The target is a semialdehyde dehydrogenase NAD-binding domain-containing protein from Pseudomonadota.

Target sequence, possibly a single domain: MKTVLILGATGQVGQALLQLALQHPEISRVVAPTRRPLPPHANLDNPLVAYEALPEDATWWKADLALCGLGTTLRQAKSQAGFFRVDHDYVLAAAGLAQRAGTPAFDLVSSLGADASSRLFYLRTKGETEQALTTLGFA

Starting nanobody, numbered sequentially along the chain: QLQLVESGGGLVQAGGSMRLSCAASGSLPIDLSGWHRQAPGKQRELVAAILSVVTGYDDSVKGRFTISRDNTKNTVYLQMNSLKVEDTAVYYCARRDLLDVGDTYWGQGTQVTVSS

Modelled complex:
Amino acid sequence: MKTVLILGATGQVGQALLQLALQHPEISRVVAPTRRPLPPHANLDNPLVAYEALPEDATWWKADLALCGLGTTLRQAKSQAGFFRVDHDYVLAAAGLAQRAGTPAFDLVSSLGADASSRLFYLRTKGETEQALTTLGFA
Amino acid sequence: QLQLVESGGGLVQAGGSMRLSCAASGSLPIDLSGWHRQAPGKQRELVAAILSVVTGYDDSVKGRFTISRDNTKNTVYLQMNSLKVEDTAVYYCARRDLLDVGDTYWGQGTQVTVSS
């Protein structure tokens, strides 16, 4: 039985990850930190957080796997530069907290473009991929 | 070990249609799947991806290609319409259970040749 940490659970990709994880028979606990509450579920632990003040001492950063549905790169090329910086900084901060807590892998599943149909991509920090993520030392 | 069986490739005239299939030998509960292609002398590139109901497409195929899945058959499809000569490539199915820390599973590749 596994605990899965899901970041960005309110976005289109994040909602897909959340629903799949909540339906999975081997996943007994899903931790999904969000700014606003999610619909309740027996297997869902939904701590309320702010991107600017992530609770560094929370025990729920330790999971069997972290999945992230936040976008990263395309938004830097648009008038939403502040939004890209928040998503990028949040992803790095959350990955660092999860790694320090003992979470062995961090997957970024995101879409490039203005809508979810532009392009999906997948990154896993197994000691490679984006330079910022590889500096965290995930397996 | 998960195995993938690809089918559906071949020769087709420009403007034509073709459907590729990728059946998995077992269940992939959090299934991130996609199709990649590699033309001669070019790098392999992602063409389309699907996670649950969320899809994404390379700009060169948007509006012409549709990725879909049938969970009862553990199969992912790529419907290719309005084919162009530049779509000629070997197409590879890639499937990933995001719950598994192992690597992506790849199909053997199927040739798609679009003649003018």

Every structure here was modelled, and every effect on binding comes from a computed interface score rather than an experiment.

The first variant carried R96->Y in the binder's CDR3. The arginine hydrogen-bonded to and lay against target Y122, close to the like-charged target R124. The calculation strongly disfavored the change. The binder could no longer be placed reliably, so the cause was unclear, though a rigid ring may fit poorly where a flexible, charged chain had been.

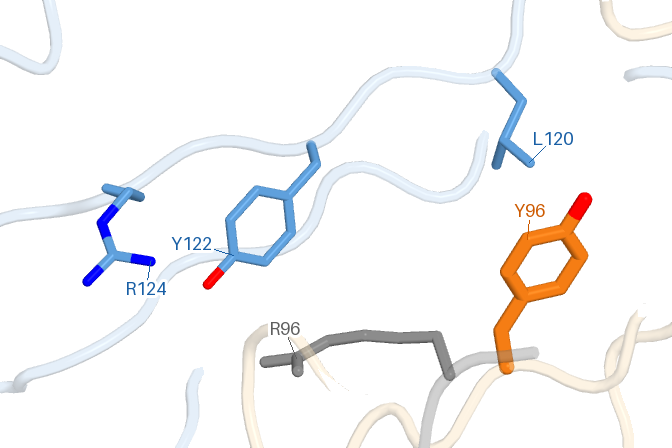
R96->Y, with the old side chain in gray, the new one in orange, and target L120, Y122 and R124 in blue. Only one of the repeated predictions is pictured each time, with dashes for its possible hydrogen bonds; the text goes by what most predictions agree on, which may be fewer bonds.

In CDR2, V54->N replaced a valine that rested against target Q12 and L120. The predicted effect was negative. Asparagine made a hydrogen bond to Q12 but gave up the packing, suggesting that nonpolar contact was worth more here.

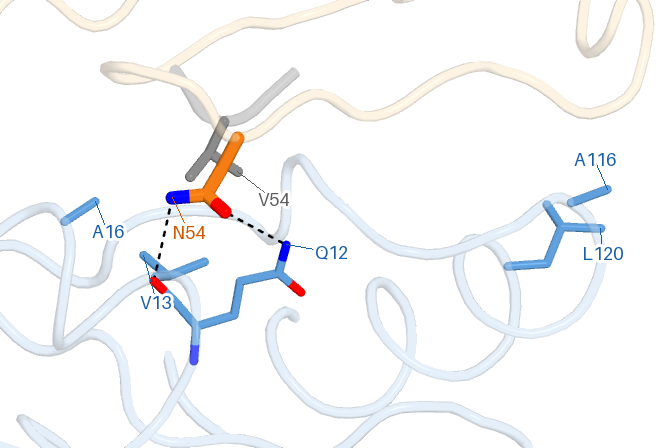
V54->N beside target Q12, V13, A16, A116 and L120.

L98->T shortened a CDR3 residue that touched target V109 and Y122 and made a backbone hydrogen bond to R124. This variant was inferior by the score. The binder shifted, and threonine only grazed target L17, L65, L67, D107 and V109. It was probably too small for this mostly hydrophobic patch.

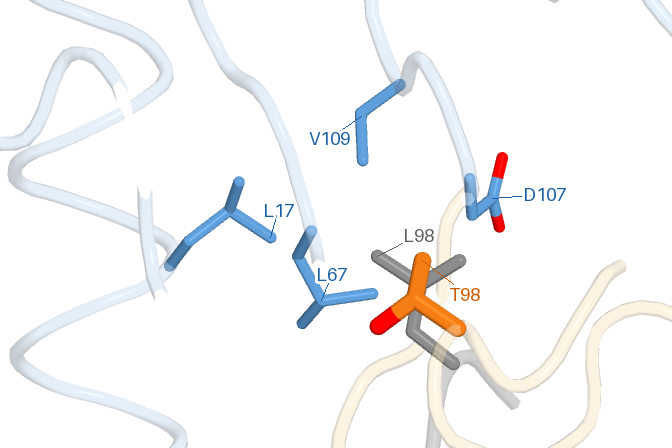
L98->T, with the old binder laid onto the new pose, near target L17, L67, D107 and V109.

T55->Y put a large ring at a CDR2 position that only brushed target A116 and L120. It was disfavored by the calculation. Tyrosine found no lasting partner, and the binder moved, separating its A49 from target L120 and its L99 from target K2. The bulk may have unsettled the fit.

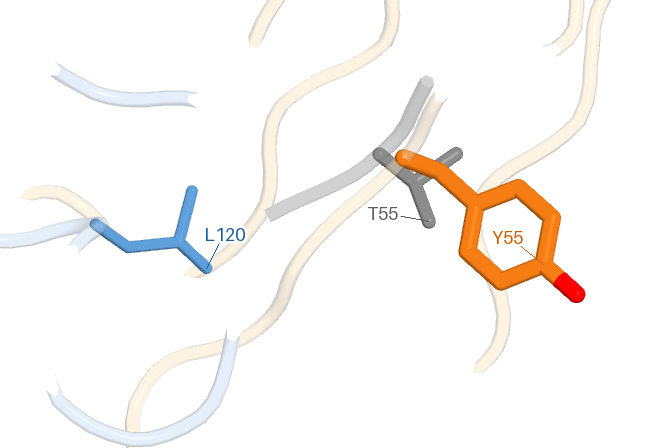
T55->Y alongside target L120.

S52->N changed a CDR2 serine lying against target L20. The predicted effect was neutral. Asparagine kept that contact and hydrogen-bonded to target Q19, but the pose shifted and binder V101 lost its backbone bond to target R124. Gains and losses may have cancelled.

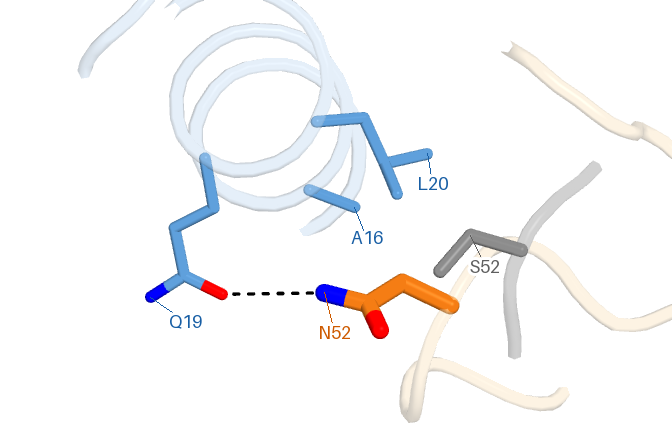
S52->N with target A16, Q19 and L20.

The next variant combined R96->Y and D103->Y in CDR3. R96 had bonded to target Y122, while D103 formed a salt bridge with target K126. The pair was far inferior by the score and yielded no dependable binding geometry. Since R96->Y had done the same alone, this revealed little about D103.

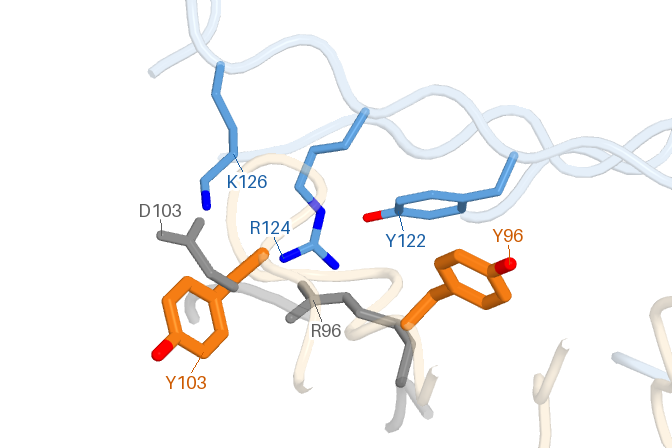
R96->Y and D103->Y, laid onto the earlier design's pose, with target Y122, R124 and K126.

V53->T altered a CDR2 residue with no consistent contact on the target. The calculation favored it, and T53 entered the parent sequence, the running best on which changes were built. Threonine made no regular contact either, and binder L51 lost its contact with target A16. A hydroxyl may suit a position facing solvent, but the contacts did not explain the gain.

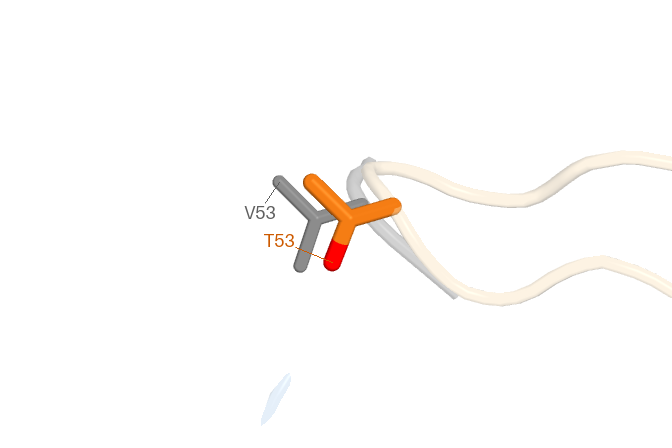
V53->T, with no target residue near enough to draw.

V101->G removed a CDR3 side chain that leaned on target R124, at a position making backbone hydrogen bonds to R124 and K126. The score hardly moved, and the parent sequence stayed. Glycine kept only the bond to R124, so the valine side chain seemed to contribute little.

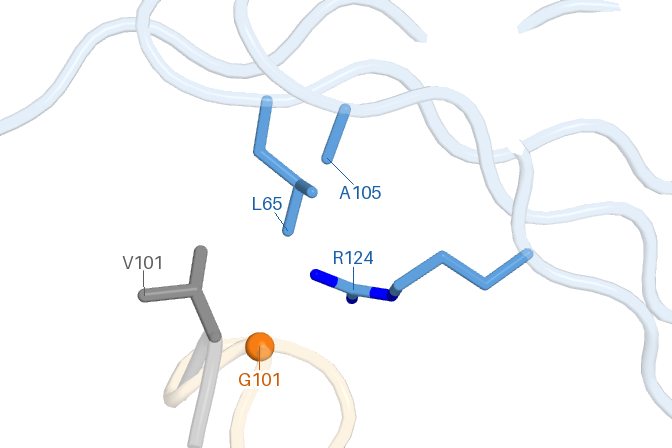
V101->G near target L65, A105 and R124.

I30->L in CDR1 came together with D100->R in CDR3. I30 sat against target L20 and A21, and D100 made a backbone hydrogen bond to target R124. The predicted effect was positive, and both changes joined the parent sequence. L30 kept the L20 contact, while R100 formed a salt bridge with target E26. In a shifted pose, binder R96 traded its hydrogen bond to target Y122 for a salt bridge with D107, and binder P29 reached target P25. Better charge pairing was a plausible cause, but neither change was tested alone.

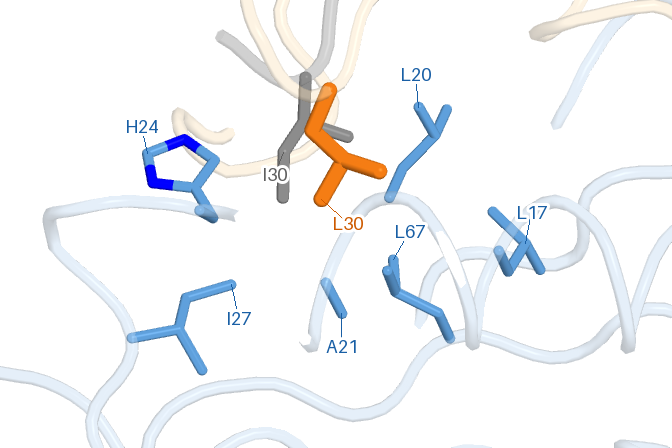
I30->L among target L17, L20, A21, H24, I27 and L67.

Another pair was P29->V in CDR1 and L51->F in CDR2. The proline touched target H24 and P25, and the leucine lay along a target helix at A16, L17 and L20. Together they were strongly disfavored by the calculation. V29 retained only H24, and although F51 met the same three helix residues, the binder shifted and its S52 and L99 lost contacts. Losing proline's rigidity, crowding the helix with a ring, or both could have been responsible.

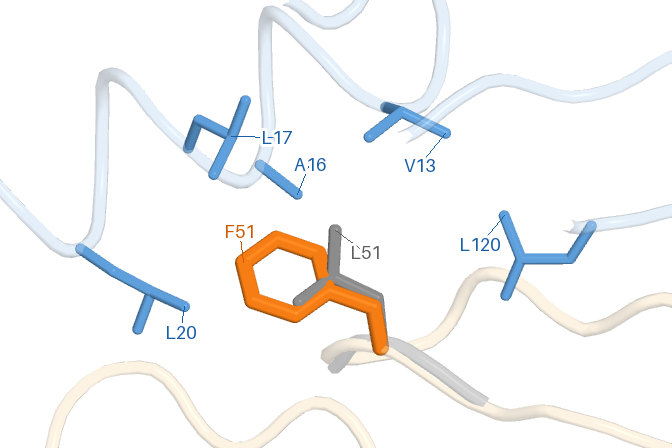
L51->F, with the old binder laid onto the new pose, beside target V13, A16, L17, L20 and L120.

L32->I reshaped a CDR1 side chain that by now only skimmed target V109 and L112. This variant was superior by the score and became the parent sequence. Isoleucine settled against L112. Branching closer to the backbone probably put the same hydrophobic bulk within better reach of that target loop.

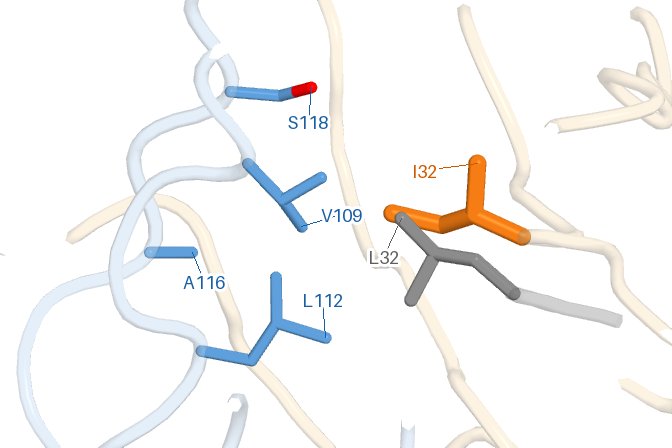
L32->I with target V109, L112, A116 and S118.

G56->D in CDR2 was paired with V101->G in CDR3. G56 shared a backbone-to-backbone hydrogen bond with target L112, and V101 now rested on target A105 and Y122. The calculation was indifferent, so neither change was kept. D56 lay against target L112 and A114 without that bond, and G101 lost regular contact. The new packing may have offset the losses.

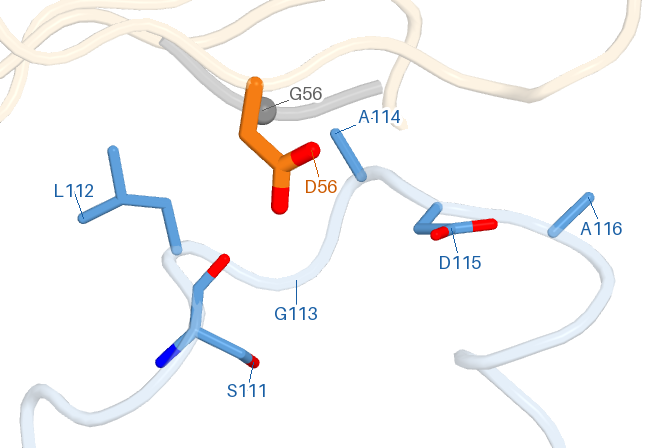
G56->D beside target S111, L112, G113, A114, D115 and A116.

T55->V swapped a hydroxyl for a methyl group on a CDR2 residue that scarcely reached target L112. The variant was level with the parent sequence by the score and was not adopted. Valine's contact was just as faint, probably too faint for polarity to matter.

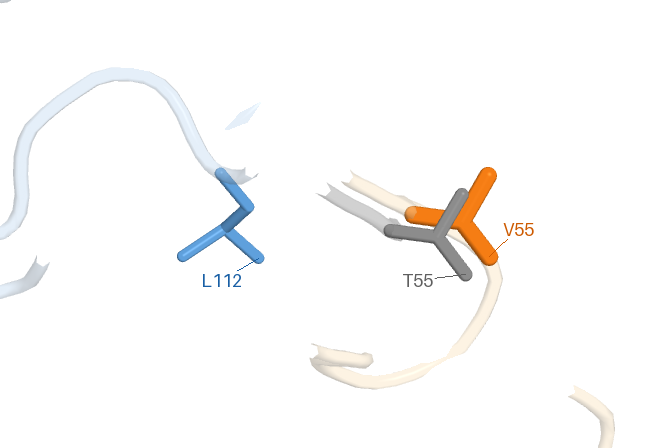
T55->V next to target L112.

V54->H replaced the CDR2 valine that now contacted target Q12 and L112. The calculation disfavored it. Histidine touched the same two residues, so the contacts alone gave no explanation. Taken with the asparagine result, it suggested a preference for a compact, nonpolar side chain.

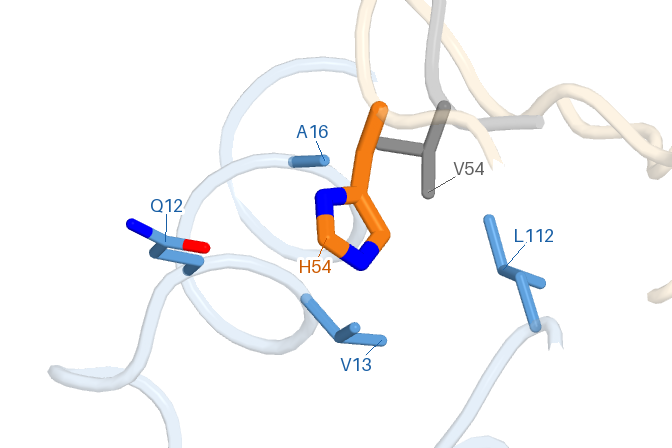
V54->H with target Q12, V13, A16 and L112.

V101->I added one carbon to the CDR3 residue resting on target A105 and Y122. The predicted effect was negligible, and valine stayed. Isoleucine kept A105 and exchanged Y122 for target L65 and D107. As with glycine, the position appeared tolerant of a change in size.

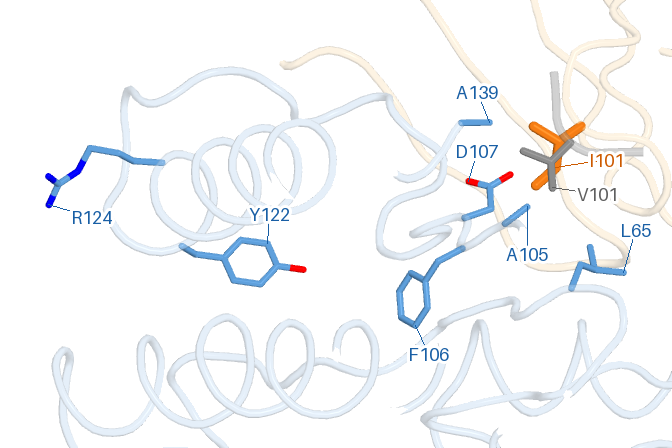
V101->I among target L65, A105, F106, D107, Y122, R124 and A139.

L99->M changed a CDR3 leucine nestled against target K2, H24, E26 and I27. The calculation showed no real preference, leaving the parent sequence as it was. Methionine kept all those contacts except E26, and its similar size and hydrophobicity likely let it do the same job.

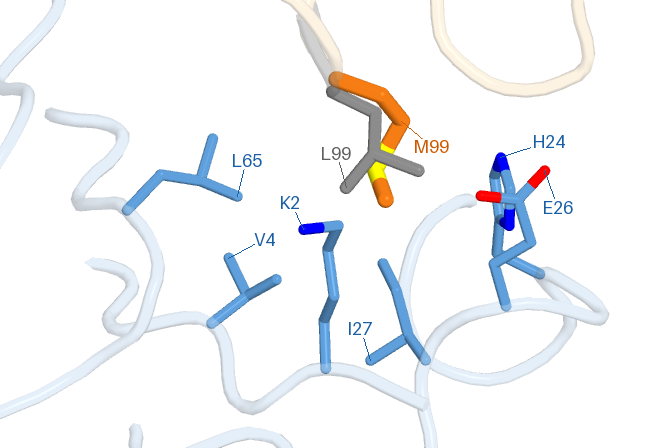
L99->M near target K2, V4, H24, E26, I27 and L65.

P29->S replaced the CDR1 proline that lay against target H24 and P25. The result was inferior by the score. Serine hydrogen-bonded to H24 but lost the packing, and binder L99 also came away from H24. The proline ring may have supplied both a nonpolar surface and a useful loop shape.

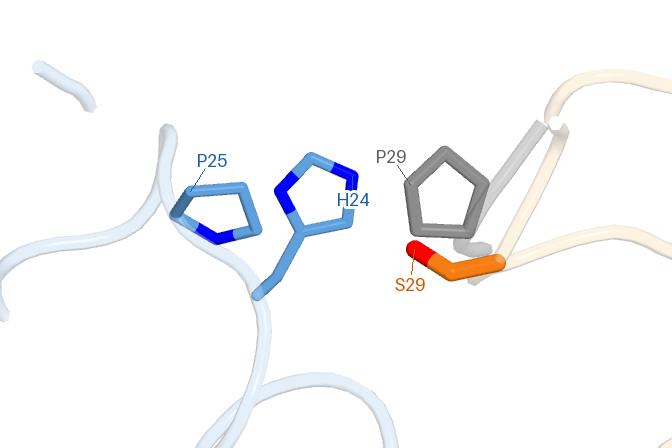
P29->S beside target H24 and P25.

L98->V trimmed the CDR3 leucine that now pressed on target L67. Its predicted effect was negative. Valine still reached L67, but binder S52 lost target L20 and binder V54 lost target L112. Valine and threonine are both short and branch near the backbone, so leucine's reach seemed to matter beyond hydrophobicity alone.

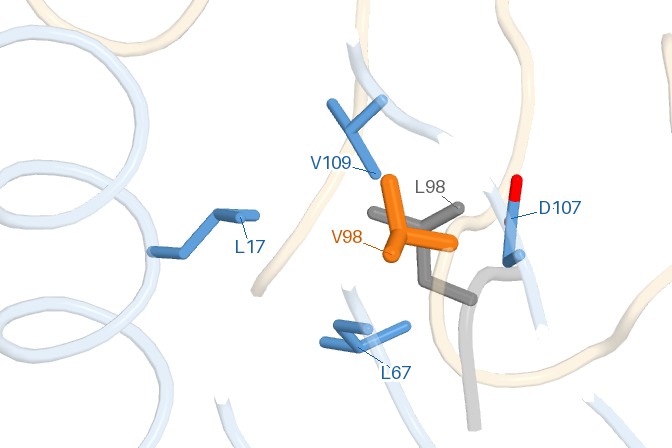
L98->V with target L17, L67, D107 and V109.

The best design carried I30->L, L32->I, V53->T and D100->R. It was far superior to the starting nanobody by the score, and its interface was predicted with confidence.

Final sequence: QLQLVESGGGLVQAGGSMRLSCAASGSLPLDISGWHRQAPGKQRELVAAILSTVTGYDDSVKGRFTISRDNTKNTVYLQMNSLKVEDTAVYYCARRDLLRVGDTYWGQGTQVTVSS

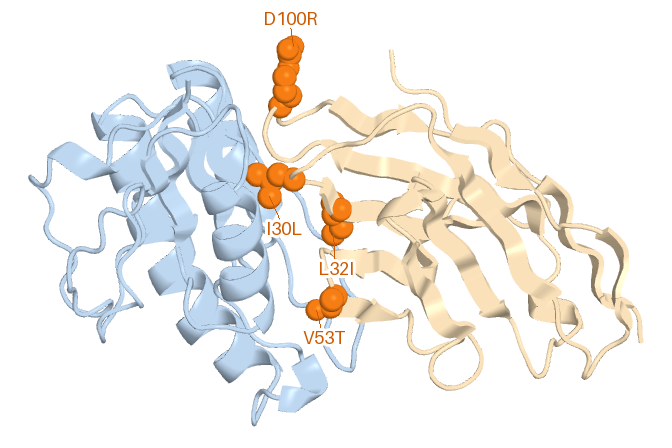
The whole final complex, with the target in pale blue, the binder in pale orange, and side chains that differ from the start as orange spheres.

Overall, the predictions favored a binder that met this target with well-fitted aliphatic side chains from all three loops. Binder L30 and L51 covered the target helix around L20, while binder P29 and L99 held the target loop around H24. Binder L98 reached target L67 on a strand, and binder I32 and V54 met target L112, which also formed a backbone hydrogen bond with binder G56. Arginine at binder position 96 paired with target D107. Another at 100 arrived in a favored pair of changes, though its salt bridge to target E26 was not among the final contacts.

The calculation favored threonine at binder position 53 and tolerated asparagine at 52, valine at 55, methionine at 99, and glycine or isoleucine at 101. It argued against tyrosine at 96 or 55, shorter side chains at 98, polar replacements at 29 or 54, and valine at 29 combined with phenylalanine at 51. At both 29 and 54, a new hydrogen bond was predicted to be a poor trade for existing nonpolar packing.